Researcher: The target is a DUF4926 domain-containing protein from Acidobacteriota, possibly just one domain of it, and the binder is a nanobody.

Target sequence: MPDVQKPKPEPGKEVVLKKLPPGLLDGLPDEDQKAIAKIVGKSVLLLQYDDIGRAELEFTDSAGVIHFIYVEPEFIEQ

Starting nanobody: QVQLQESGGGLVQAGGSLRLSCAASGSISSINIMGWYRQAPGKEREFVAAITRGGTAKYADSVKGRFTISRDNAKNTVYLQMNSLKPEDTAVYYCAVMSRASLRVEYWGQGTQVTVSS

Structure prediction before any mutation:
Amino acid sequence: MPDVQKPKPEPGKEVVLKKLPPGLLDGLPDEDQKAIAKIVGKSVLLLQYDDIGRAELEFTDSAGVIHFIYVEPEFIEQ
Amino acid sequence: QVQLQESGGGLVQAGGSLRLSCAASGSISSINIMGWYRQAPGKEREFVAAITRGGTAKYADSVKGRFTISRDNAKNTVYLQMNSLKPEDTAVYYCAVMSRASLRVEYWGQGTQVTVSS
Repeated sequence: MPDVQKPKPEPGKEVVLKKLPPGLLDGLPDEDQKAIAKIVGKSVLLLQYDDIGRAELEFTDSAGVIHFIYVEPEFIEQ
Repeated sequence: QVQLQESGGGLVQAGGSLRLSCAASGSISSINIMGWYRQAPGKEREFVAAITRGGTAKYADSVKGRFTISRDNAKNTVYLQMNSLKPEDTAVYYCAVMSRASLRVEYWGQGTQVTVSS
């Protein structure tokens, strides 16, 4: 059974990306990889969970580029 | 690896509506963001709308309130409902599959012509 003390983070709120999921950066341009790596340990917006249960996170990097990254819920915390 | 098949273009009178469809096939588990660009004669290709797998939609200012993007994740198909069409909407509309992590386009469709007559 799931642990009752660990509710899923709520959409519409900021969450912390705890670590990079394996493979998240694979094949991305270097600038995107750097931007995403910089956000580890920082607050990002949780938009929603997609149809396969991934958390959809949104952030804008220092160059003004909007990123959408998809991580399993275990990689985020509220 | 991703093939895009567009449909729904055509000729319509100003004020009319069209619905574009684009079905993606191939490596469909990697498709997080889909959308539409357009290119009018003599102009650069421009962003129209995009929708994420989770349902977040982004629109160019020129189409907000008139166009609606939607998707069917089970069919890996994106739709563009175009209402209140104007002659300036005349363009070739391109389906696009974006990067896993941004709005950068990785795959383009071949385009479908939309012509709005006055």

What is the site like?

Modeller: It combines an acidic helical stretch around Asp32, a loop from Leu24 to Pro29, and strands carrying Gln48, Glu56, Ile66, Phe68 and Tyr70. Numbering is sequential along each chain, with no antibody scheme. All structures and outcomes here are computed predictions about the interface, not measurements. Each variant is compared with the reference, the best design so far.

Researcher: Is the Asn32Trp/Arg100Val version a better binder than the starting design?

Modeller: No, it is predicted to be poorer. In CDR1, Asn32 hydrogen-bonds to target Arg54 and rests against Tyr70. In CDR3, Arg100 bonds to the target backbone at Leu24 and Asp26 and lies against Leu28. The variant has no reliable placement. Losing these polar groups may matter, but neither change can be blamed individually.

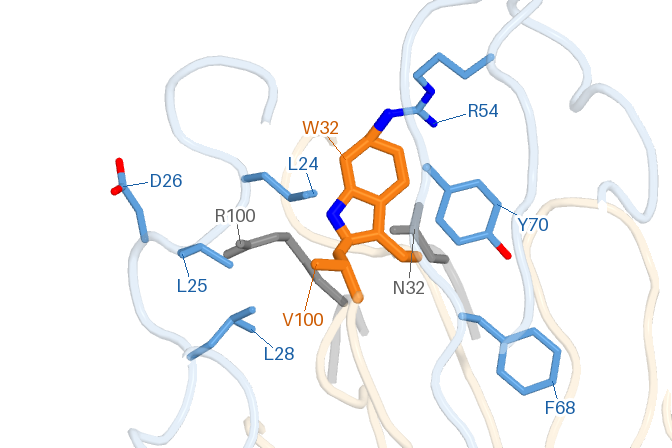
Asn32Trp/Arg100Val with target Leu24, Asp26, Leu28, Arg54 and Tyr70, showing old side chains in gray, new ones in orange and target residues in blue. Here and below, any dashes link polar atoms that lie close in one sampled model; the text counts only contacts that most of the models share.

Researcher: Does Arg53Lys, in CDR2, push affinity up or down?

Modeller: Neither, by prediction. Arg53 forms a salt bridge with target Asp51 but sits near the similarly charged Arg54. Lysine makes no lasting contact, so attraction and repulsion disappear together and may cancel. Elsewhere, CDR3 gains polar contacts while CDR1 and CDR2 lose some of theirs.

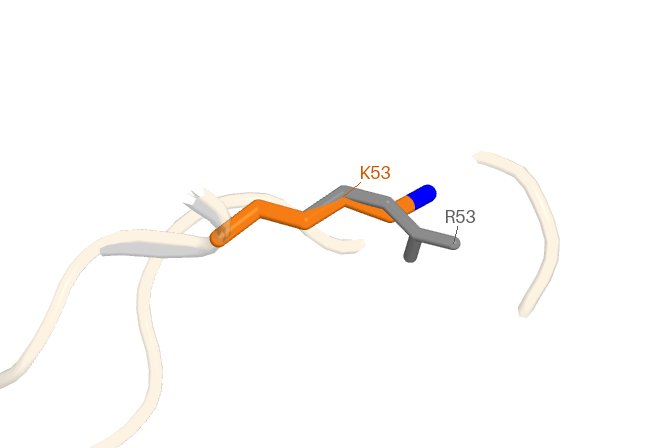
Arg53Lys, with the old binder laid onto the new pose and no target residue near enough to draw.

Researcher: Should I worry that Arg53Asn/Thr56Tyr might wreck binding?

Modeller: Binding is predicted to worsen, yes. Thr56, also in CDR2, hydrogen-bonds to target Gln48 and Glu56 and touches Leu47. Tyrosine may be too long for that arrangement, but the Arg53 salt bridge goes too, and without a dependable pose the effects cannot be separated.

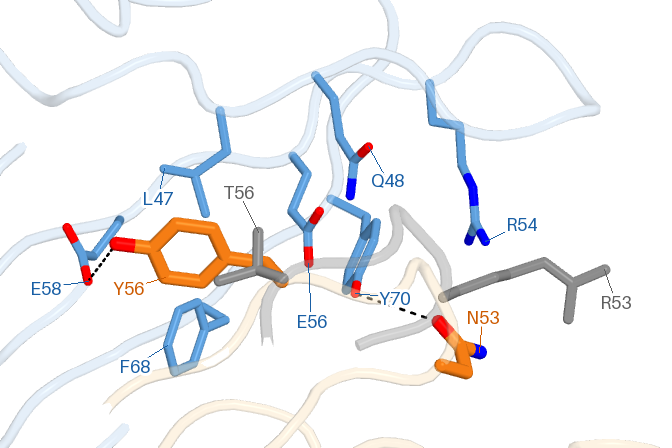
Arg53Asn/Thr56Tyr with target Leu47, Gln48, Arg54 and Glu56.

Researcher: Does Ile33Trp reduce binding?

Modeller: Yes, it is expected to. Ile33, in CDR1, makes a hydrophobic contact with target Phe68. With tryptophan the docking becomes uncertain, perhaps because the larger ring crowds the other binder residues around Phe68.

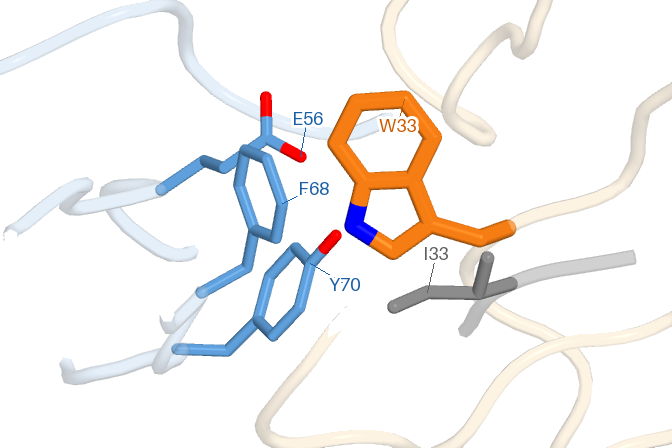
Ile33Trp with target Glu56, Phe68 and Tyr70.

Researcher: Does Ser102Asp make a better binder?

Modeller: No, a far poorer one in the prediction. Ser102, in CDR3, only grazes target Asp32, Ile66, His67 and Phe68, yet the variant finds no convincing pose. Trading a neutral hydroxyl for a negative charge beside Asp32 is a plausible cause.

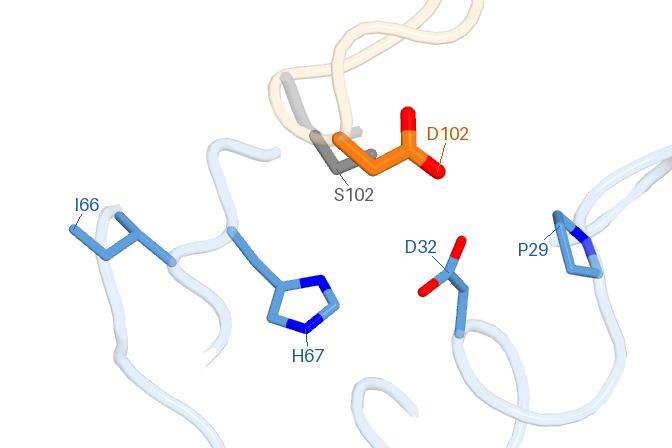
Ser102Asp with target Pro29, Asp32, Ile66 and His67.

Researcher: Which way does Arg53Tyr move affinity?

Modeller: Predicted affinity stays about level. Tyrosine gives up the salt bridge to target Asp51 and merely brushes Arg54 and Tyr70, while some neighbouring contacts come and go. As with lysine, the bridge seems dispensable, possibly because the repulsion leaves with it.

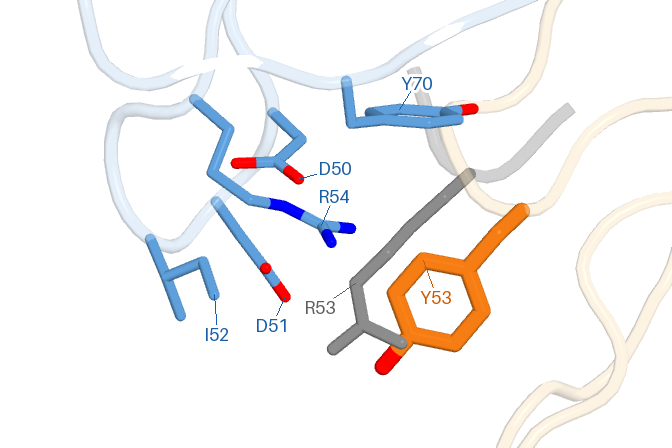
Arg53Tyr with target Asp50, Asp51, Arg54 and Tyr70.

Researcher: Is there reason to worry about Arg100Lys?

Modeller: No, modelled binding seems unaffected. Lysine loses the hydrogen bond to the backbone of target Leu24 but keeps the one to Asp26 and still lies along Leu28. A long side chain with a positive tip appears sufficient. The starting design remains the reference.

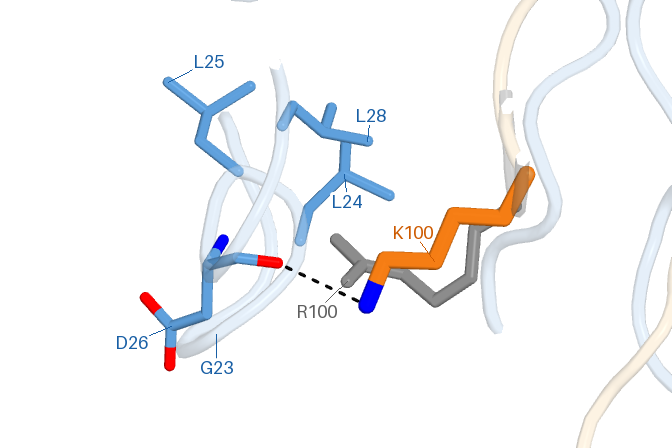
Arg100Lys with target Leu24, Leu25, Asp26 and Leu28.

Researcher: Does Gly54Ala weaken binding?

Modeller: No, it is predicted to strengthen it. The backbone of Gly54, in CDR2, hydrogen-bonds to target Gln48 and Glu56. Alanine keeps the Gln48 bond, drops the Glu56 one and nestles against Gln48 and Asp50, so its methyl group probably fills spare room. Binder Ser99 also gains a bond to target Asp32, though binder Asn32 and Asn73 lose polar contacts. This variant becomes the reference.

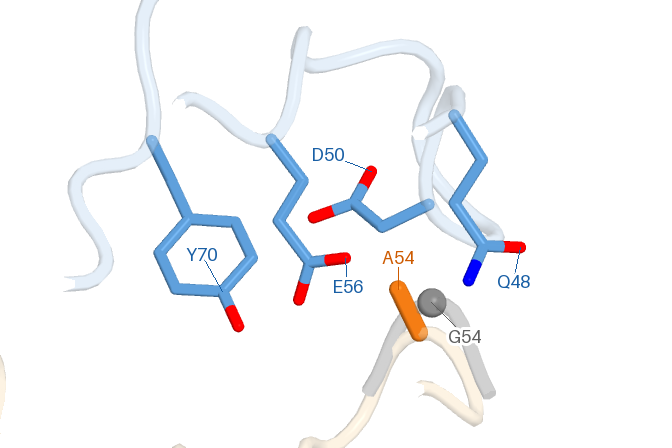
Gly54Ala with target Gln48, Asp50, Glu56 and Tyr70.

Researcher: Is the Thr56Leu version better than this reference?

Modeller: No, it is predicted to bind far worse. Threonine now touches target Leu47 and Phe68 while bonding to Gln48 and Glu56. Leucine might suit the hydrophobic neighbours, but it has no hydroxyl for the polar ones, and no trustworthy pose emerges.

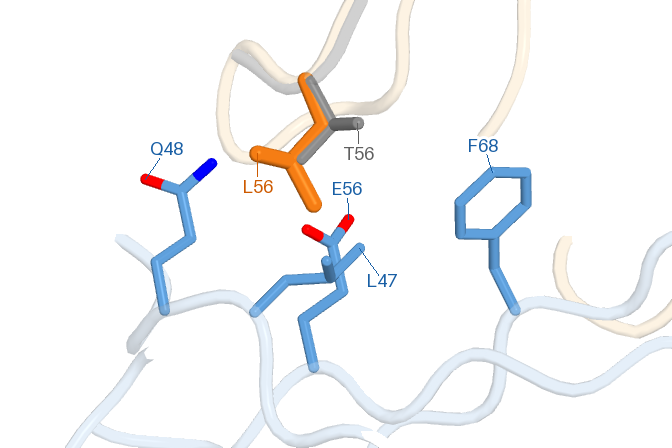
Thr56Leu, laid onto the earlier design's pose, with target Leu47, Gln48, Glu56 and Phe68.

Researcher: Does Thr56Ile send affinity up or down?

Modeller: Far down, in the prediction. Isoleucine branches like threonine but cannot hydrogen-bond through its side chain to target Gln48 or Glu56, and the placement is again unreliable. That points to the hydroxyl as more important than the branched shape.

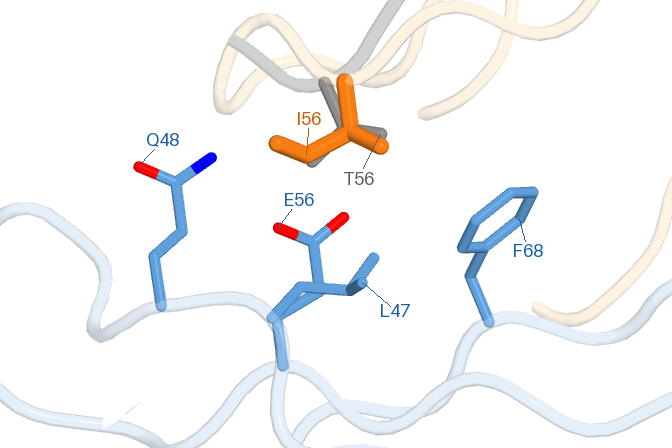
Thr56Ile with target Leu47, Gln48, Glu56 and Phe68.

Researcher: Could Thr56Ser/Val105Pro wreck binding?

Modeller: No, it should enhance modelled binding greatly. Serine keeps the bonds to target Gln48 and Glu56 while shedding the packing against Leu47 and Phe68. Position 105, in CDR3, has no persistent target contact as valine or proline, though proline may stiffen the loop. Binder Asn32 gains a bond to target Tyr70, and binder Arg53 loses both its salt bridge and its repulsion. Neither change can take sole credit, and both enter the reference.

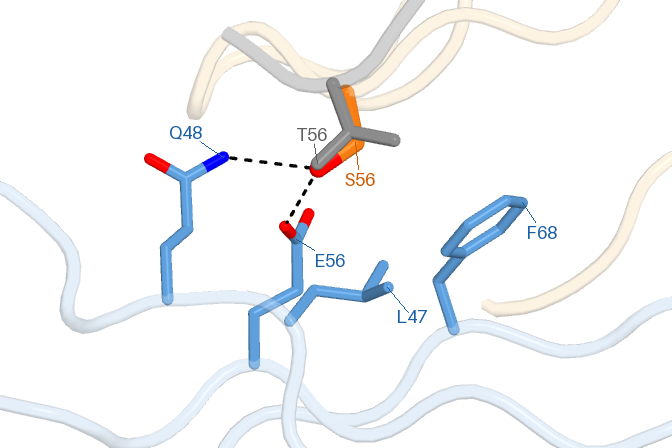
Thr56Ser with target Leu47, Gln48, Glu56 and Phe68.

Researcher: Does Ile31Leu, in CDR1, reduce binding?

Modeller: Yes, the computed binding is weaker. Neither side chain consistently touches the target, so the contacts do not explain the loss.

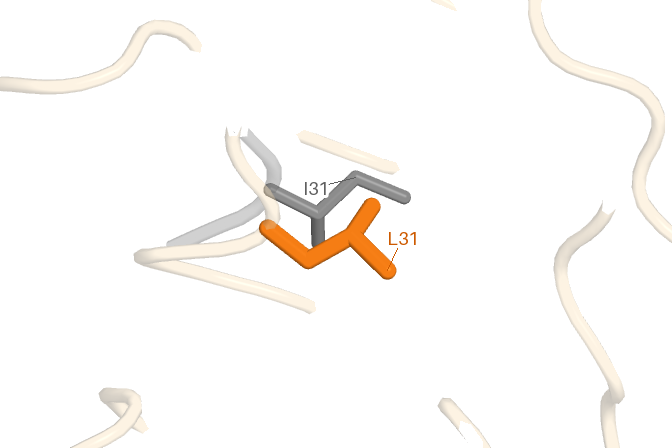
Ile31Leu, with no target residue near enough to draw.

Researcher: Does Ser56Asp/Arg104Lys give a better binder?

Modeller: No, it is expected to be much poorer. Aspartate puts a negative charge where serine bonds to target Gln48 and Glu56. Arg104, in CDR3, forms salt bridges with target Asp32 and Asp61 and leans on Glu31 and Val65, a spread that lysine's smaller tip may not cover. Either could matter, and the variant's pose is too uncertain to say more.

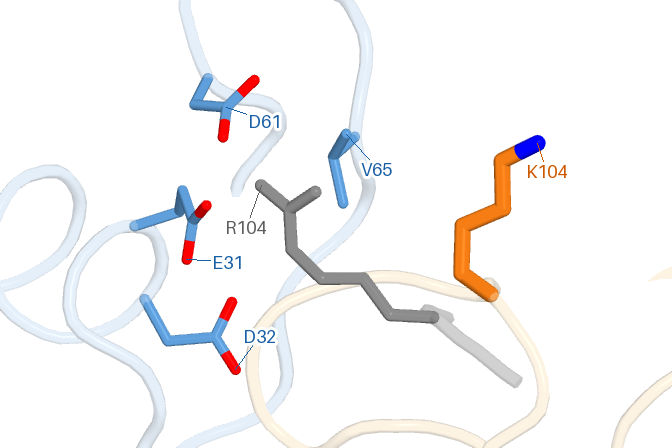
Arg104Lys, laid onto the earlier design's pose, with target Glu31, Asp32, Asp61 and Val65.

Researcher: Does Ala57Thr raise or lower affinity?

Modeller: Neither, the prediction suggests. This CDR2 position stays largely clear of the target with either residue. Neighbouring Lys58 picks up a contact with target Ile66, without evident benefit, so Ala57 stays.

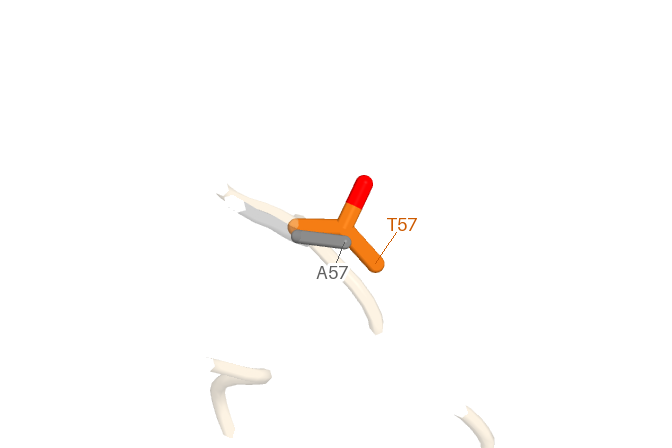
Ala57Thr, with no target residue close enough to show.

Researcher: Should Met98Phe worry me?

Modeller: No, it is predicted to improve binding. Position 98, in CDR3, makes no regular target contact before or after, so the contacts leave this gain unexplained. The ring might support the loop from within the binder, but that is conjecture. Phe98 joins the reference.

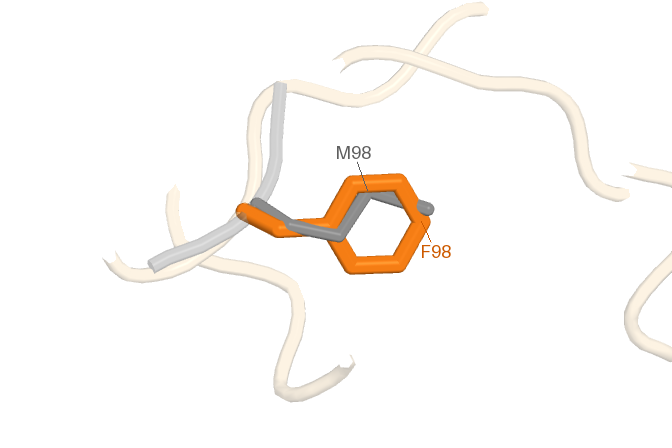
Met98Phe, with no target residue within drawing distance.

Researcher: Does Ser102Gly cut binding?

Modeller: Yes, sharply, in the model. In this reference, Ser102 hydrogen-bonds to target Asp32 and sits against His67. Glycine only skims Ile66, His67 and Phe68, and binder Asn32 loses its bond to target Tyr70. Together with the aspartate result, this suggests that the position needs a hydrogen-bond donor facing target Asp32.

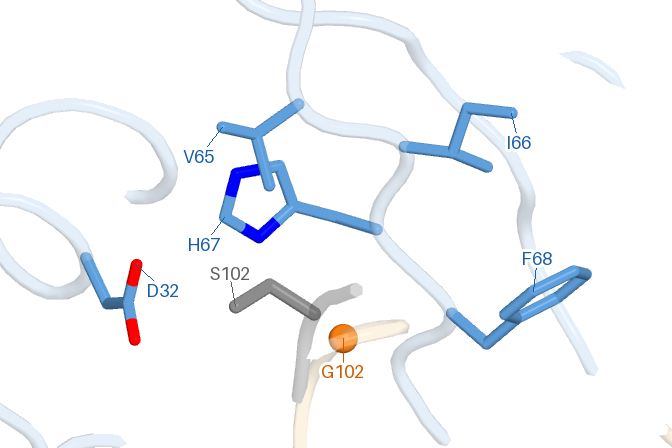
Ser102Gly with target Asp32, Ile66, His67 and Phe68.

Researcher: Is the Ser56Asn version the better binder?

Modeller: No, it is predicted to be far poorer. Asparagine touches target Leu47 but loses serine's bonds to Gln48 and Glu56. Binder Ala54 also loses its backbone bond to Gln48, and binder Ser99 its bond to target Asp32. The Arg53 salt bridge returns, along with its repulsion. Polarity alone seems insufficient, and the short reach of a hydroxyl probably matters.

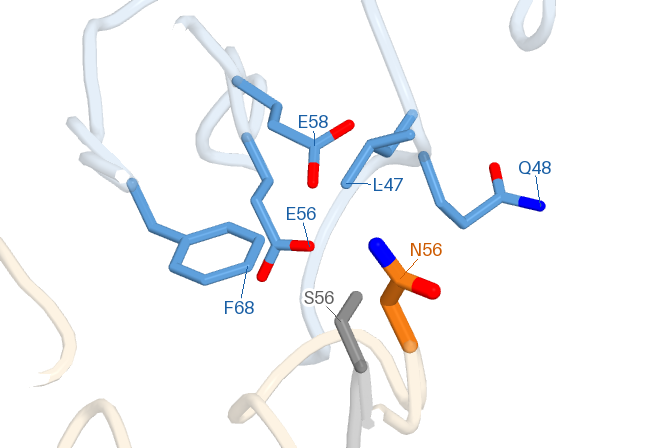
Ser56Asn with target Leu47, Gln48, Glu56, Glu58 and Phe68.

Researcher: Does Leu103Met push affinity up or down?

Modeller: Neither direction, as modelled. Leu103, in CDR3, makes a backbone-to-backbone hydrogen bond with target Ile66 and packs against Ile66 and Phe68. Methionine, flexible and similar in size, preserves all of that. Leucine stays.

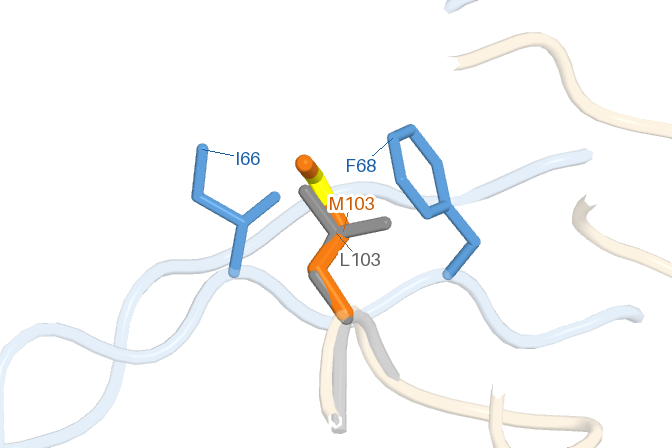
Leu103Met with target Ile66 and Phe68.

Researcher: Need I worry about Leu103Phe?

Modeller: Yes, binding is predicted to worsen greatly. Phenylalanine retains the same contacts with target Ile66 and Phe68, but binder Ser99 and Ser102 lose their bonds to target Asp32, and binder Asn32 its bond to Tyr70. New salt bridges from binder Arg53 to target Asp50 and Asp51 do not compensate. The rigid ring may displace the loop in a way leucine and methionine do not.

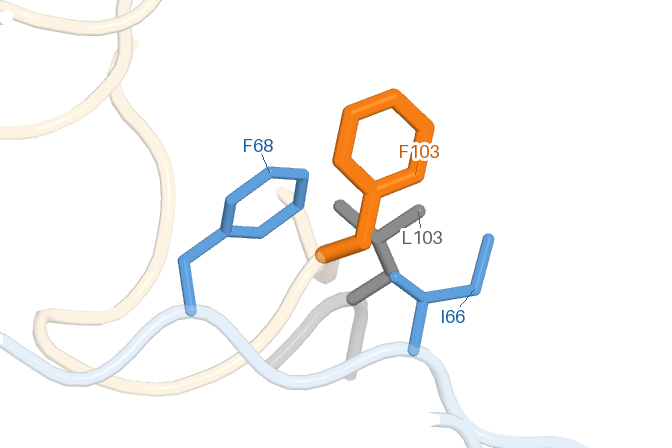
Leu103Phe with target Ile66 and Phe68.

Researcher: Which design is best overall?

Modeller: The one carrying Gly54Ala/Thr56Ser/Met98Phe/Val105Pro. It is predicted to bind far better than the start, with a confidently modelled interface.

Final nanobody: QVQLQESGGGLVQAGGSLRLSCAASGSISSINIMGWYRQAPGKEREFVAAITRAGSAKYADSVKGRFTISRDNAKNTVYLQMNSLKPEDTAVYYCAVFSRASLRPEYWGQGTQVTVSS

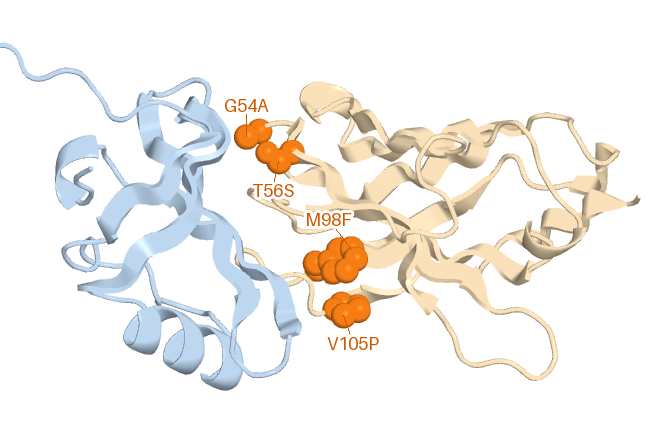
The whole final complex, with the target pale blue, the binder pale orange and side chains that differ from the start as orange spheres.

Researcher: What does this target want from a binder?

Modeller: The predictions favor compact hydrophobic contacts surrounded by precisely placed hydrogen bonds. Binder Ile33 and leucine or methionine at 103 cover target Phe68, while the backbones of binder Ala101 and Leu103 pair with the target strand at Phe68 and Ile66. Target Asp32 is met by the hydroxyls of binder Ser99 and Ser102 and the charge of Arg104. Position 100 takes arginine or lysine to reach the target's loop backbone.

In CDR2, the predictions favor alanine at 54 and a small hydroxyl side chain at 56, facing target Gln48 and Glu56. Binder Thr52 also bonds to target Glu56, binder Lys58 pairs with target Glu58, and in CDR1 Asn32 bonds to target Tyr70. Away from the contacts, keep Ile31 and Phe98, and keep Pro105 alongside Ser56. Positions 53 and 57 appear more tolerant.

Avoid large rings at 33 and 103, hydrophobic or longer side chains at 56, and aspartate or glycine at 102.